# Reading a minibinder's interface with ArsD, side chain by side chain

The target is the arsenite efflux transporter metallochaperone ArsD from Lactobacillales.

Target sequence: MKKVEVFEHALCCSTGVCGPSVKPELITITLVSNKLKDNPDIEFNRYNLNTDTEEFVKNPKVIEAMHKKDKSDKLPITLVDDEIVKTGSYPTVKEYEEYTGVSLTNIKQEVK

Starting minibinder sequence: HFDGMMSGFSKEQEEEAKRIMFIARFELERATSERAKRRIIRKYLRIWERRFGKDALRILIAYIATLL

Structure prediction before any mutation:
């Protein structure tokens, strides 16, 4: 079982998509999550700071990463098997493939 | 000071309380309206009561008051 967790900003609406434009990285993570939901070897979780606050509270590594000195935005933060692998931006499709060992080629073709 | 107010907490409880206080401050600093601030405060009061009990709420209330 490979566990991938993405800790995200408080998104401005309940759907996770808001504002006048849709960011490609949010489309990508949505498609990746949907592709992986039926895979019994992968646990893929998204945690929204607004609705999933207790998941942040439970994770000292995430809190410590958010404490970094510089004022840059530390979210989103991605963990694989409880180890931080990326901060400050979402993983690319290639990175999701590397984390999970699952081919996501169809997603690459659809996200342009 | 808040460390003294948490003297009855275990070390694990104190570390968890500090994480909740950090995240609460993080969200309150970014809130754009008084309505959003009130919603955030109610959320953290609920989380705190669930984890530490009703008698401990005064600790978080005092902390939040220092942020406003």
């Amino acid at each position: 079982m490979k566990k991938v967790e993405v800790f995200e900003h408080a998104l401005c609406c309940s759907t996770g998509v808001c504002g006048p434009s849709v960011k490609p990285e949010l489309i990508t993570i949505t498609l990746v999550s949907n592709k992986l939901k039926d895979n019994p070897d992968i646990e893929f979780n998204r945690y929204n700071l607004n609705t999933d606050t207790e998941e942040f509270v439970k994770n000292p590594k995430v809190i410590e990463a958010m404490h970094k000195k510089d004022k840059s935005d530390k979210l989103p933060i991605t963990l694989v098997d409880d180890e931080i692998v990326k901060t400050g931006s979402y993983p690319t499709v290639k990175e999701y493939e590397e984390y999970t060992g699952v081919s996501l080629t169809n997603i690459k073709q659809e996200v342009k | 000071h808040f460390d003294g107010m948490m003297s009855g907490f275990s070390k694990e409880q104190e570390e968890e309380a500090k994480r909740i206080m950090f995240i609460a401050r993080f969200e309150l600093e970014r809130a754009t309206s008084e309505r959003a601030k009130r919603r955030i405060i109610r959320k953290y009061l609920r989380i705190w009561e669930r984890r530490f009990g009703k008698d401990a709420l005064r600790i978080l209330i005092a902390y939040i008051a220092t942020l406003l």

Every structure and outcome here is a computational prediction, and none has been tested in an experiment.

## The binding faces of helices 1 and 2

What does Phe22→Asp/Ile23→Phe do to the binder?

Prediction: The mutant is far less likely to bind than the starting design, which stays as the reference, meaning the best design so far. On binder helix 1, Phe22 and Ile23 both rest against the target's Ile63 and Met66, and Phe22 also reaches target His67. The model cannot place the mutant reliably. A charge on this greasy patch or crowding by the new ring could be responsible.

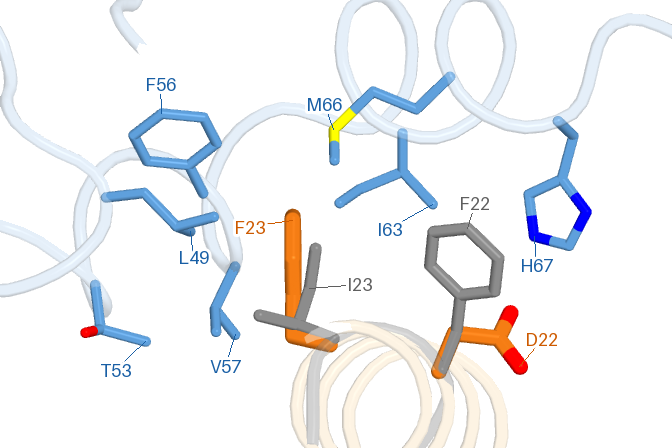
Phe22→Asp/Ile23→Phe overlaid on the reference pose near target Ile63, Met66 and His67, with old side chains gray, new ones orange and target residues blue. Each close-up shows one of several predicted models, with close polar atoms joined by dashes; the description keeps to bonds found in a majority of the models.

How does Lys43→Leu/Arg50→Asn fare on helix 2?

Prediction: Binding is expected to weaken sharply. In the reference, binder Lys43 hydrogen-bonds to the target's Thr53 and Asn50 backbone, while binder Arg50 forms a salt bridge with target Glu54. Leucine's side chain cannot hydrogen-bond and asparagine has no charge, so either substitution might explain why no convincing complex emerges.

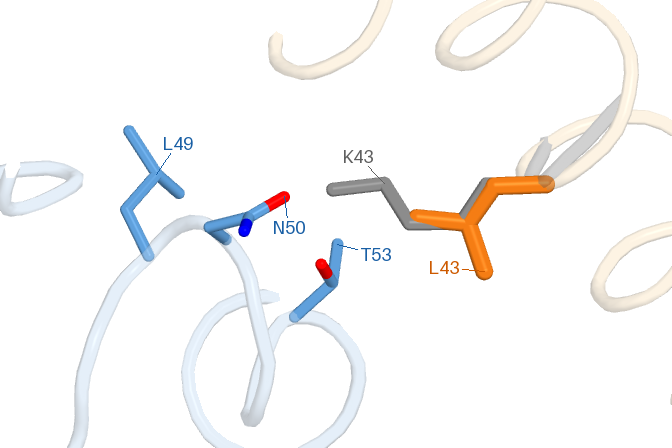
Lys43→Leu overlaid on the reference pose beside target Leu49, Asn50 and Thr53.

What about Glu16→Val on helix 1?

Prediction: This substitution is predicted to strengthen binding greatly, and the mutant becomes the reference. Binder residue 16 only grazes the target's Val57 before and after, so the contacts do not explain the gain. Possibly it helps to remove a charge from the edge of a hydrophobic surface.

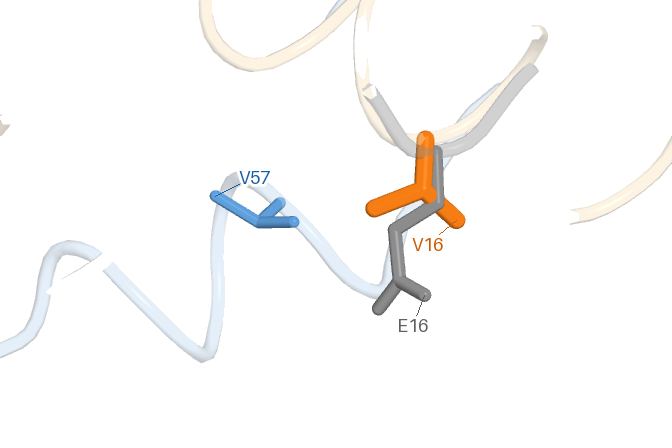
Glu16→Val next to target Val57.

What happens with Ile20→Val/Ile47→His?

Prediction: By the model, binding becomes much less likely. Binder residue 20 still touches target Val57, but residue 47 leaves target Thr53 to lie against target Glu54 and hydrogen-bond with it. Nearby, binder Lys43 loses its hold on target Thr53, and binder Arg50 loses its salt bridge. That suggests histidine unsettles helix 2's contacts, though the shorter valine may contribute.

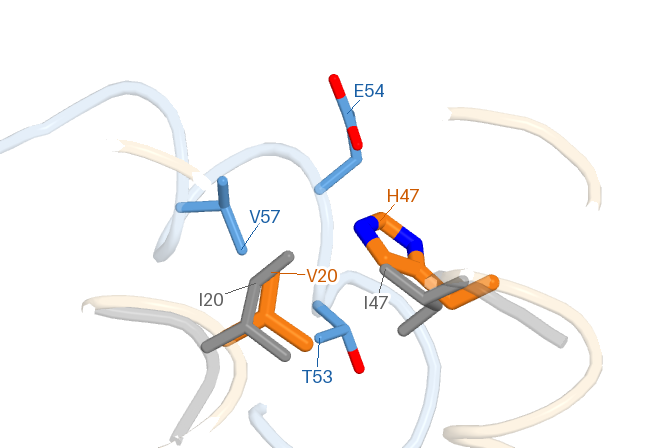
Ile20→Val/Ile47→His with target Thr53, Glu54 and Val57.

## The aromatic side chains and their neighbours

Does Phe26→Tyr make a difference?

Prediction: Modelled binding is about the same, and the reference is kept. Either ring sits against the target's Leu49, Met66 and Leu75. Tyrosine adds a hydrogen bond to target Asp73 but gives up contact with target His9, and the two effects may cancel.

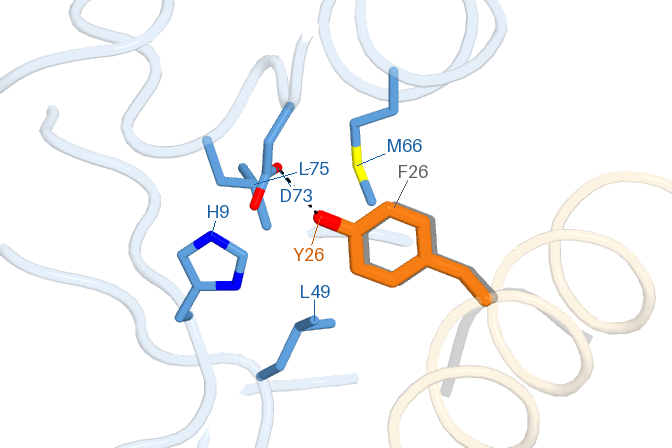
Phe26→Tyr among target His9, Leu49, Met66, Asp73 and Leu75.

Where does Ile23→Phe/Ile47→Asn leave the binder?

Prediction: It is far less likely to bind, and the model finds no dependable arrangement for the pair. In the reference, binder Ile23 nestles among the target's Phe56, Val57 and Ile63, and binder Ile47 covers target Thr53. Phenylalanine may be too bulky for the first site, or asparagine too polar for the second.

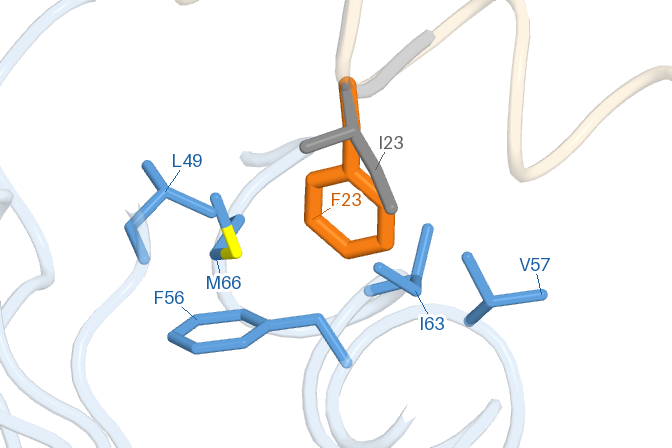
Ile23→Phe overlaid on the reference pose near target Phe56, Val57 and Ile63.

What is the effect of Phe22→Ser/Tyr44→Phe?

Prediction: The pair is predicted to weaken binding. Binder Ser22 hydrogen-bonds to target His67, but the old ring's packing across the target's Ile63, Met66 and His67 is gone. Binder residue 44 touches target Thr53 with or without its hydroxyl. Lost packing at position 22 seems the likelier cause, although neither substitution is tested alone.

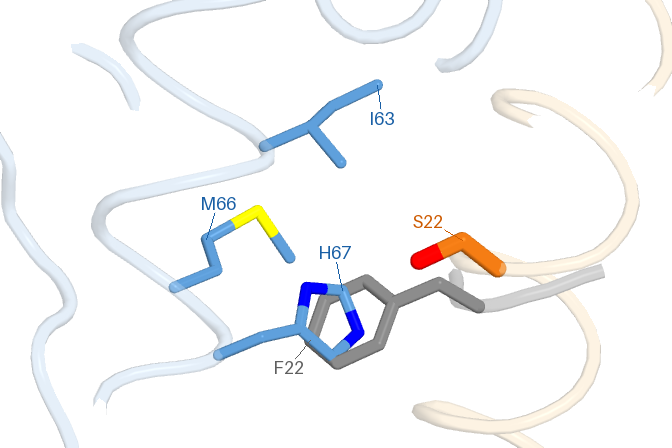
Phe22→Ser facing target Ile63, Met66 and His67.

## Around the target's Thr53, Glu54 and Val57

How does the binder respond to Arg19→Leu/Arg51→His?

Prediction: Computed binding weakens greatly, with no trustworthy pose. In the reference, binder Arg19 hydrogen-bonds to the backbone of target Val57 and lies along target Pro60 and Ile63. Binder Arg51 forms a salt bridge with target Glu54. Leucine cannot supply that hydrogen bond, and histidine is shorter and mostly neutral, but this mutant cannot separate their effects.

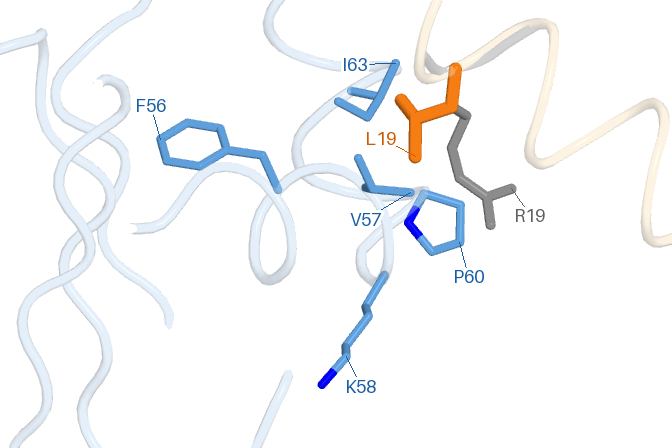
Arg19→Leu overlaid on the reference pose near target Val57, Pro60 and Ile63.

And Ile47→Ser/Arg51→Tyr?

Prediction: The model makes this mutant much less likely to bind and cannot settle on its placement. Serine offers little surface to replace binder Ile47 against target Thr53, and tyrosine cannot reproduce binder Arg51's salt bridge to target Glu54. Either change could loosen helix 2.

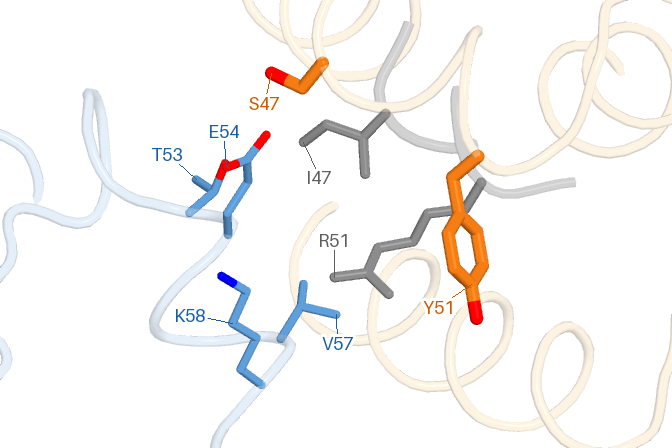
Ile47→Ser/Arg51→Tyr with target Thr53, Glu54, Val57 and Lys58.

What does Lys43→Asn do on its own?

Prediction: A large loss of binding strength is expected. Binder Lys43 hydrogen-bonds to the target backbone at Leu49 and Asn50, and both bonds to and leans on target Thr53. Asparagine keeps only the hydrogen bond to that threonine, probably because it is too short for the rest. Binder Ile23 also loses touch with target Phe56 and Val57, so the disturbance reaches helix 1.

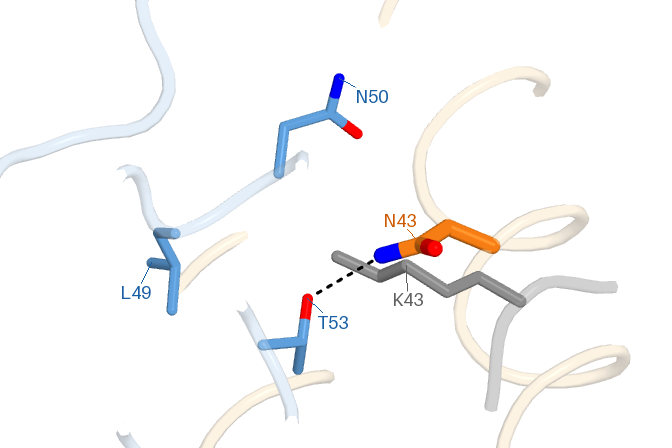
Lys43→Asn beside target Leu49, Asn50 and Thr53.

What comes of combining Phe26→Tyr/Arg51→His?

Prediction: This mutant is more likely to bind, by the model, and both substitutions join Val16 in the reference. Binder Tyr26 again trades contact with target His9 for a hydrogen bond to target Asp73. Binder His51 replaces the salt bridge to target Glu54 with a hydrogen bond and close packing. Since Phe26→Tyr alone is neutral, the gain appears to need His51, by itself or together with the tyrosine. That also casts suspicion on Leu19 in the earlier Arg19→Leu/Arg51→His mutant.

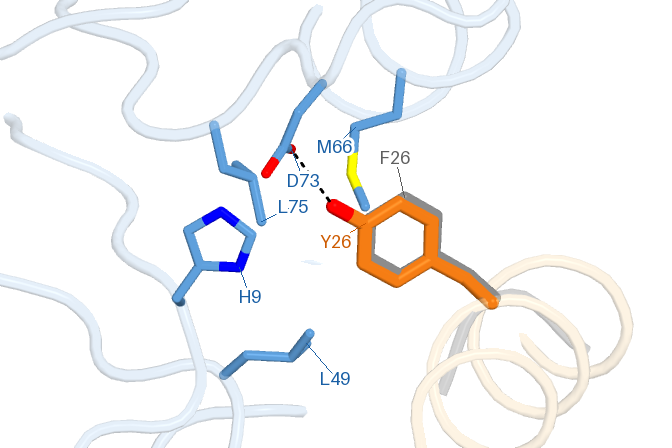
Phe26→Tyr with target His9, Leu49, Met66, Asp73 and Leu75.

How does Arg19→Val compare with this reference?

Prediction: It is predicted to weaken binding severely. Valine touches the target's Val57 and Ile63, but loses arginine's backbone hydrogen bond and its reach to target Pro60. Binder Phe22 also slips off target Ile63, and binder His51 stops packing against target Glu54. Position 19 seems to need both length and a polar tip.

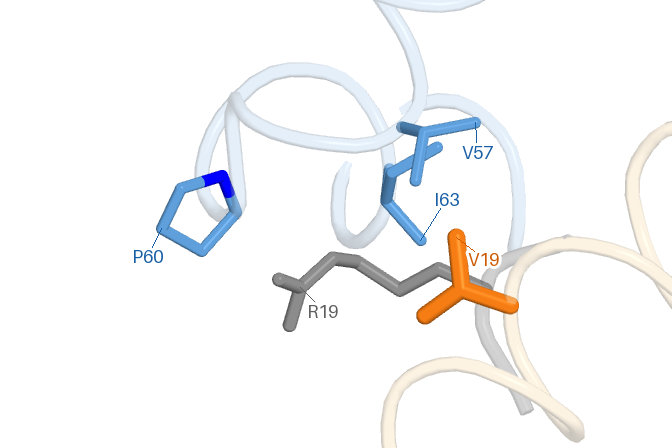
Arg19→Val near target Val57, Pro60 and Ile63.

What does Lys43→Asn do with binder Tyr26 and His51 in place?

Prediction: Modelled binding weakens again, though by less. Asparagine keeps the hydrogen bond to target Thr53 but loses the packing there and the bond to the target's Leu49 backbone. Binder Ile23 shifts from target Phe56, Val57 and Ile63 to target Met66. The recurrence suggests that binder Lys43 helps seat the neighbouring helix.

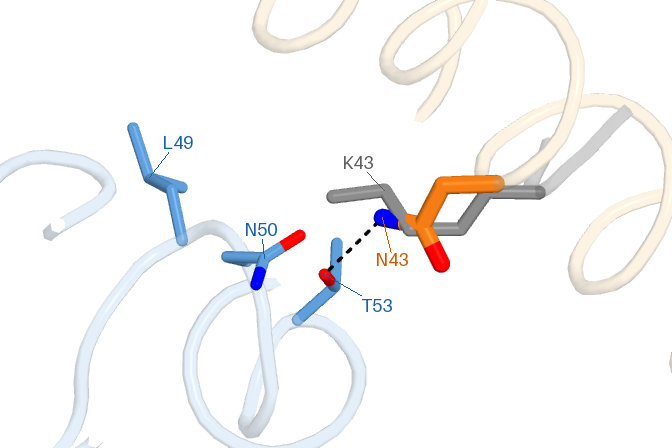
Lys43→Asn with target Leu49, Asn50 and Thr53.

## From the hydrophobic centre to the periphery

Does Ile23→Leu, a swap between isomers, matter?

Prediction: The swap is predicted to strengthen binding and is carried into the reference. Leucine keeps the contacts with the target's Phe56, Val57 and Ile63 and adds target Met66. It branches one carbon farther from the backbone than isoleucine, which may let the same hydrophobic bulk fit this patch more fully.

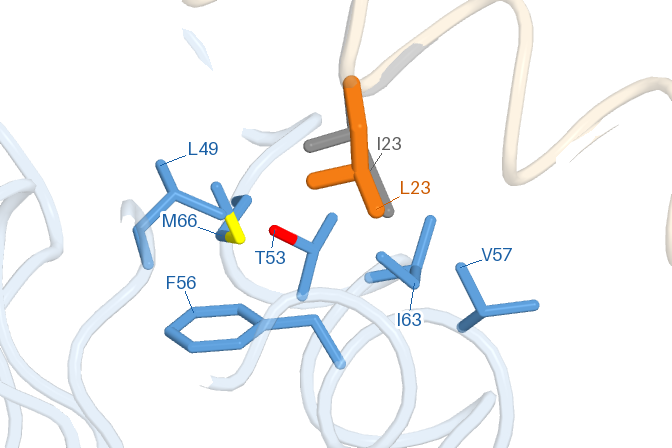
Ile23→Leu among target Phe56, Val57, Ile63 and Met66.

What follows from Glu27→Gln?

Prediction: The computed likelihood of binding hardly moves, so the reference keeps its glutamate. Both side chains lie against target Leu49, and glutamine adds a hydrogen bond to target Asn50. That bond may merely replace one with water, and the charge here appears unimportant.

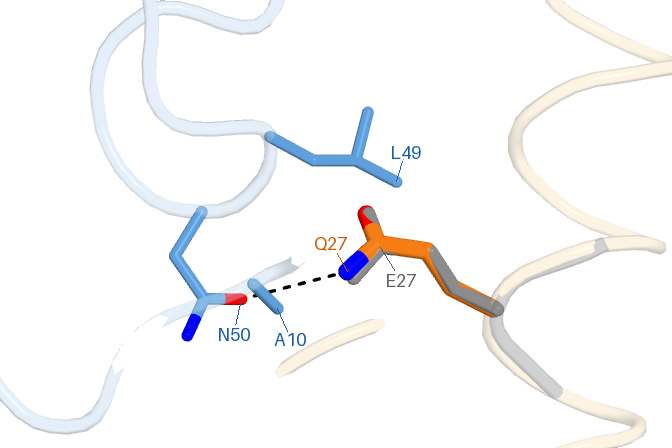
Glu27→Gln near target Ala10, Leu49 and Asn50.

How does Phe22→Tyr/Ile47→Gln turn out?

Prediction: The mutant is less likely to bind, by the model. Binder Tyr22 keeps the ring's contacts and adds a hydrogen bond to the target's Met66 backbone, while binder Gln47 touches target Glu54 as well as Thr53. However, binder Arg50 loses its salt bridge to that glutamate, and binder His51 no longer packs against it. As with histidine, a polar residue at position 47 may disturb its neighbours, though the tyrosine cannot be cleared.

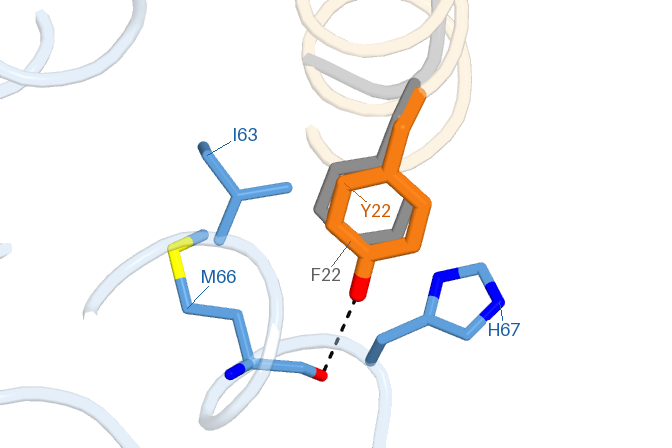
Phe22→Tyr facing target Ile63, Met66 and His67.

What about Lys43→Tyr?

Prediction: Weaker binding is expected. Tyrosine preserves the interactions with target Thr53 and the target's Asn50 backbone, but misses the backbone of target Leu49. Binder Leu23 also parts from target Phe56 and Val57. A rigid ring may be unable to make lysine's bonds while keeping helix 1 seated.

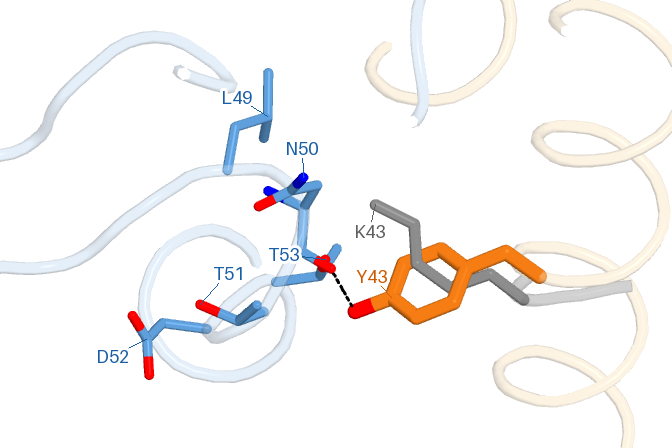
Lys43→Tyr beside target Leu49, Asn50 and Thr53.

What does Lys bring to helix 1 in Leu23→Lys?

Prediction: Binding becomes far less likely, and the model yields no reliable complex. Binder Leu23 is surrounded by the target's Phe56, Val57, Ile63 and Met66. Lysine would put a charge among these nonpolar side chains, probably at a steep cost in lost hydration.

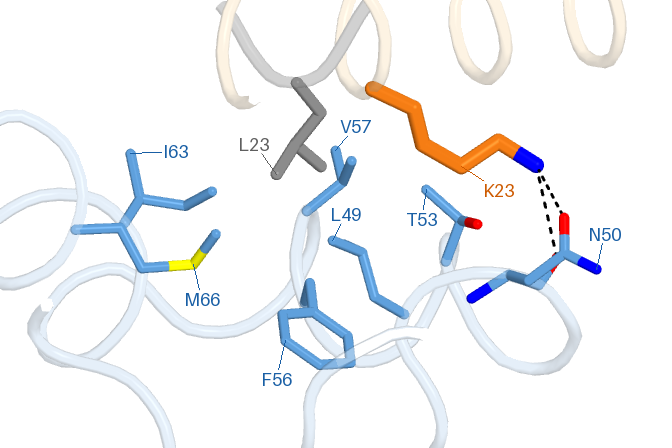
Leu23→Lys with target Phe56, Val57, Ile63 and Met66.

How does Ala65→Arg on helix 3 affect binding?

Prediction: Modelled binding is essentially unchanged, and the substitution is not kept. Neither side chain makes lasting contact with the target, which probably explains the indifference. Binder His51 loses its packing against target Glu54, with no evident cost.

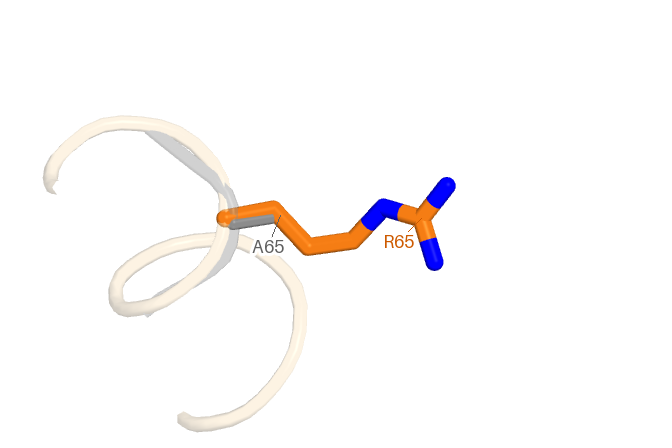
Ala65→Arg, with no target residue near enough to be drawn.

## The interface as a whole

The best design overall carries Glu16→Val/Ile23→Leu/Phe26→Tyr/Arg51→His. By the model, it is far more likely to bind than the starting design, and its interface is predicted with confidence.

Final sequence: HFDGMMSGFSKEQEEVAKRIMFLARYELERATSERAKRRIIRKYLRIWERHFGKDALRILIAYIATLL

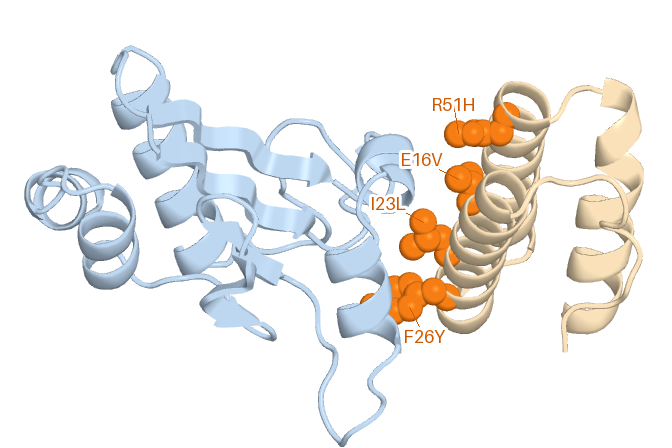
The final complex, with the target pale blue, the binder pale orange and side chains that differ from the start as orange spheres.

On binder helix 1, the predictions favor well-fitted hydrophobic side chains against the target's Phe56, Val57, Ile63 and Met66: leucine at 23, flanked by Ile20 and Phe22. They also favor valine over glutamate at binder position 16, and a long arginine at 19 that can reach the target backbone. Either phenylalanine or tyrosine serves at 26, and either glutamate or glutamine at 27.

On binder helix 2, they favor lysine at 43, bonding to the target's Thr53 and the backbone of its Leu49 and Asn50. Binder Arg50 and His51 engage target Glu54, with the histidine's benefit seen only alongside binder Tyr26. Binder Ile47 looks worth keeping against target Thr53, although its polar replacements all come paired with other substitutions.

The predictions argue against putting a charge into the hydrophobic patch, shortening binder residues 19 or 43, or placing tyrosine at 43. They also give little reason to add a hydrogen bond for its own sake, especially when existing packing or a salt bridge is lost in exchange.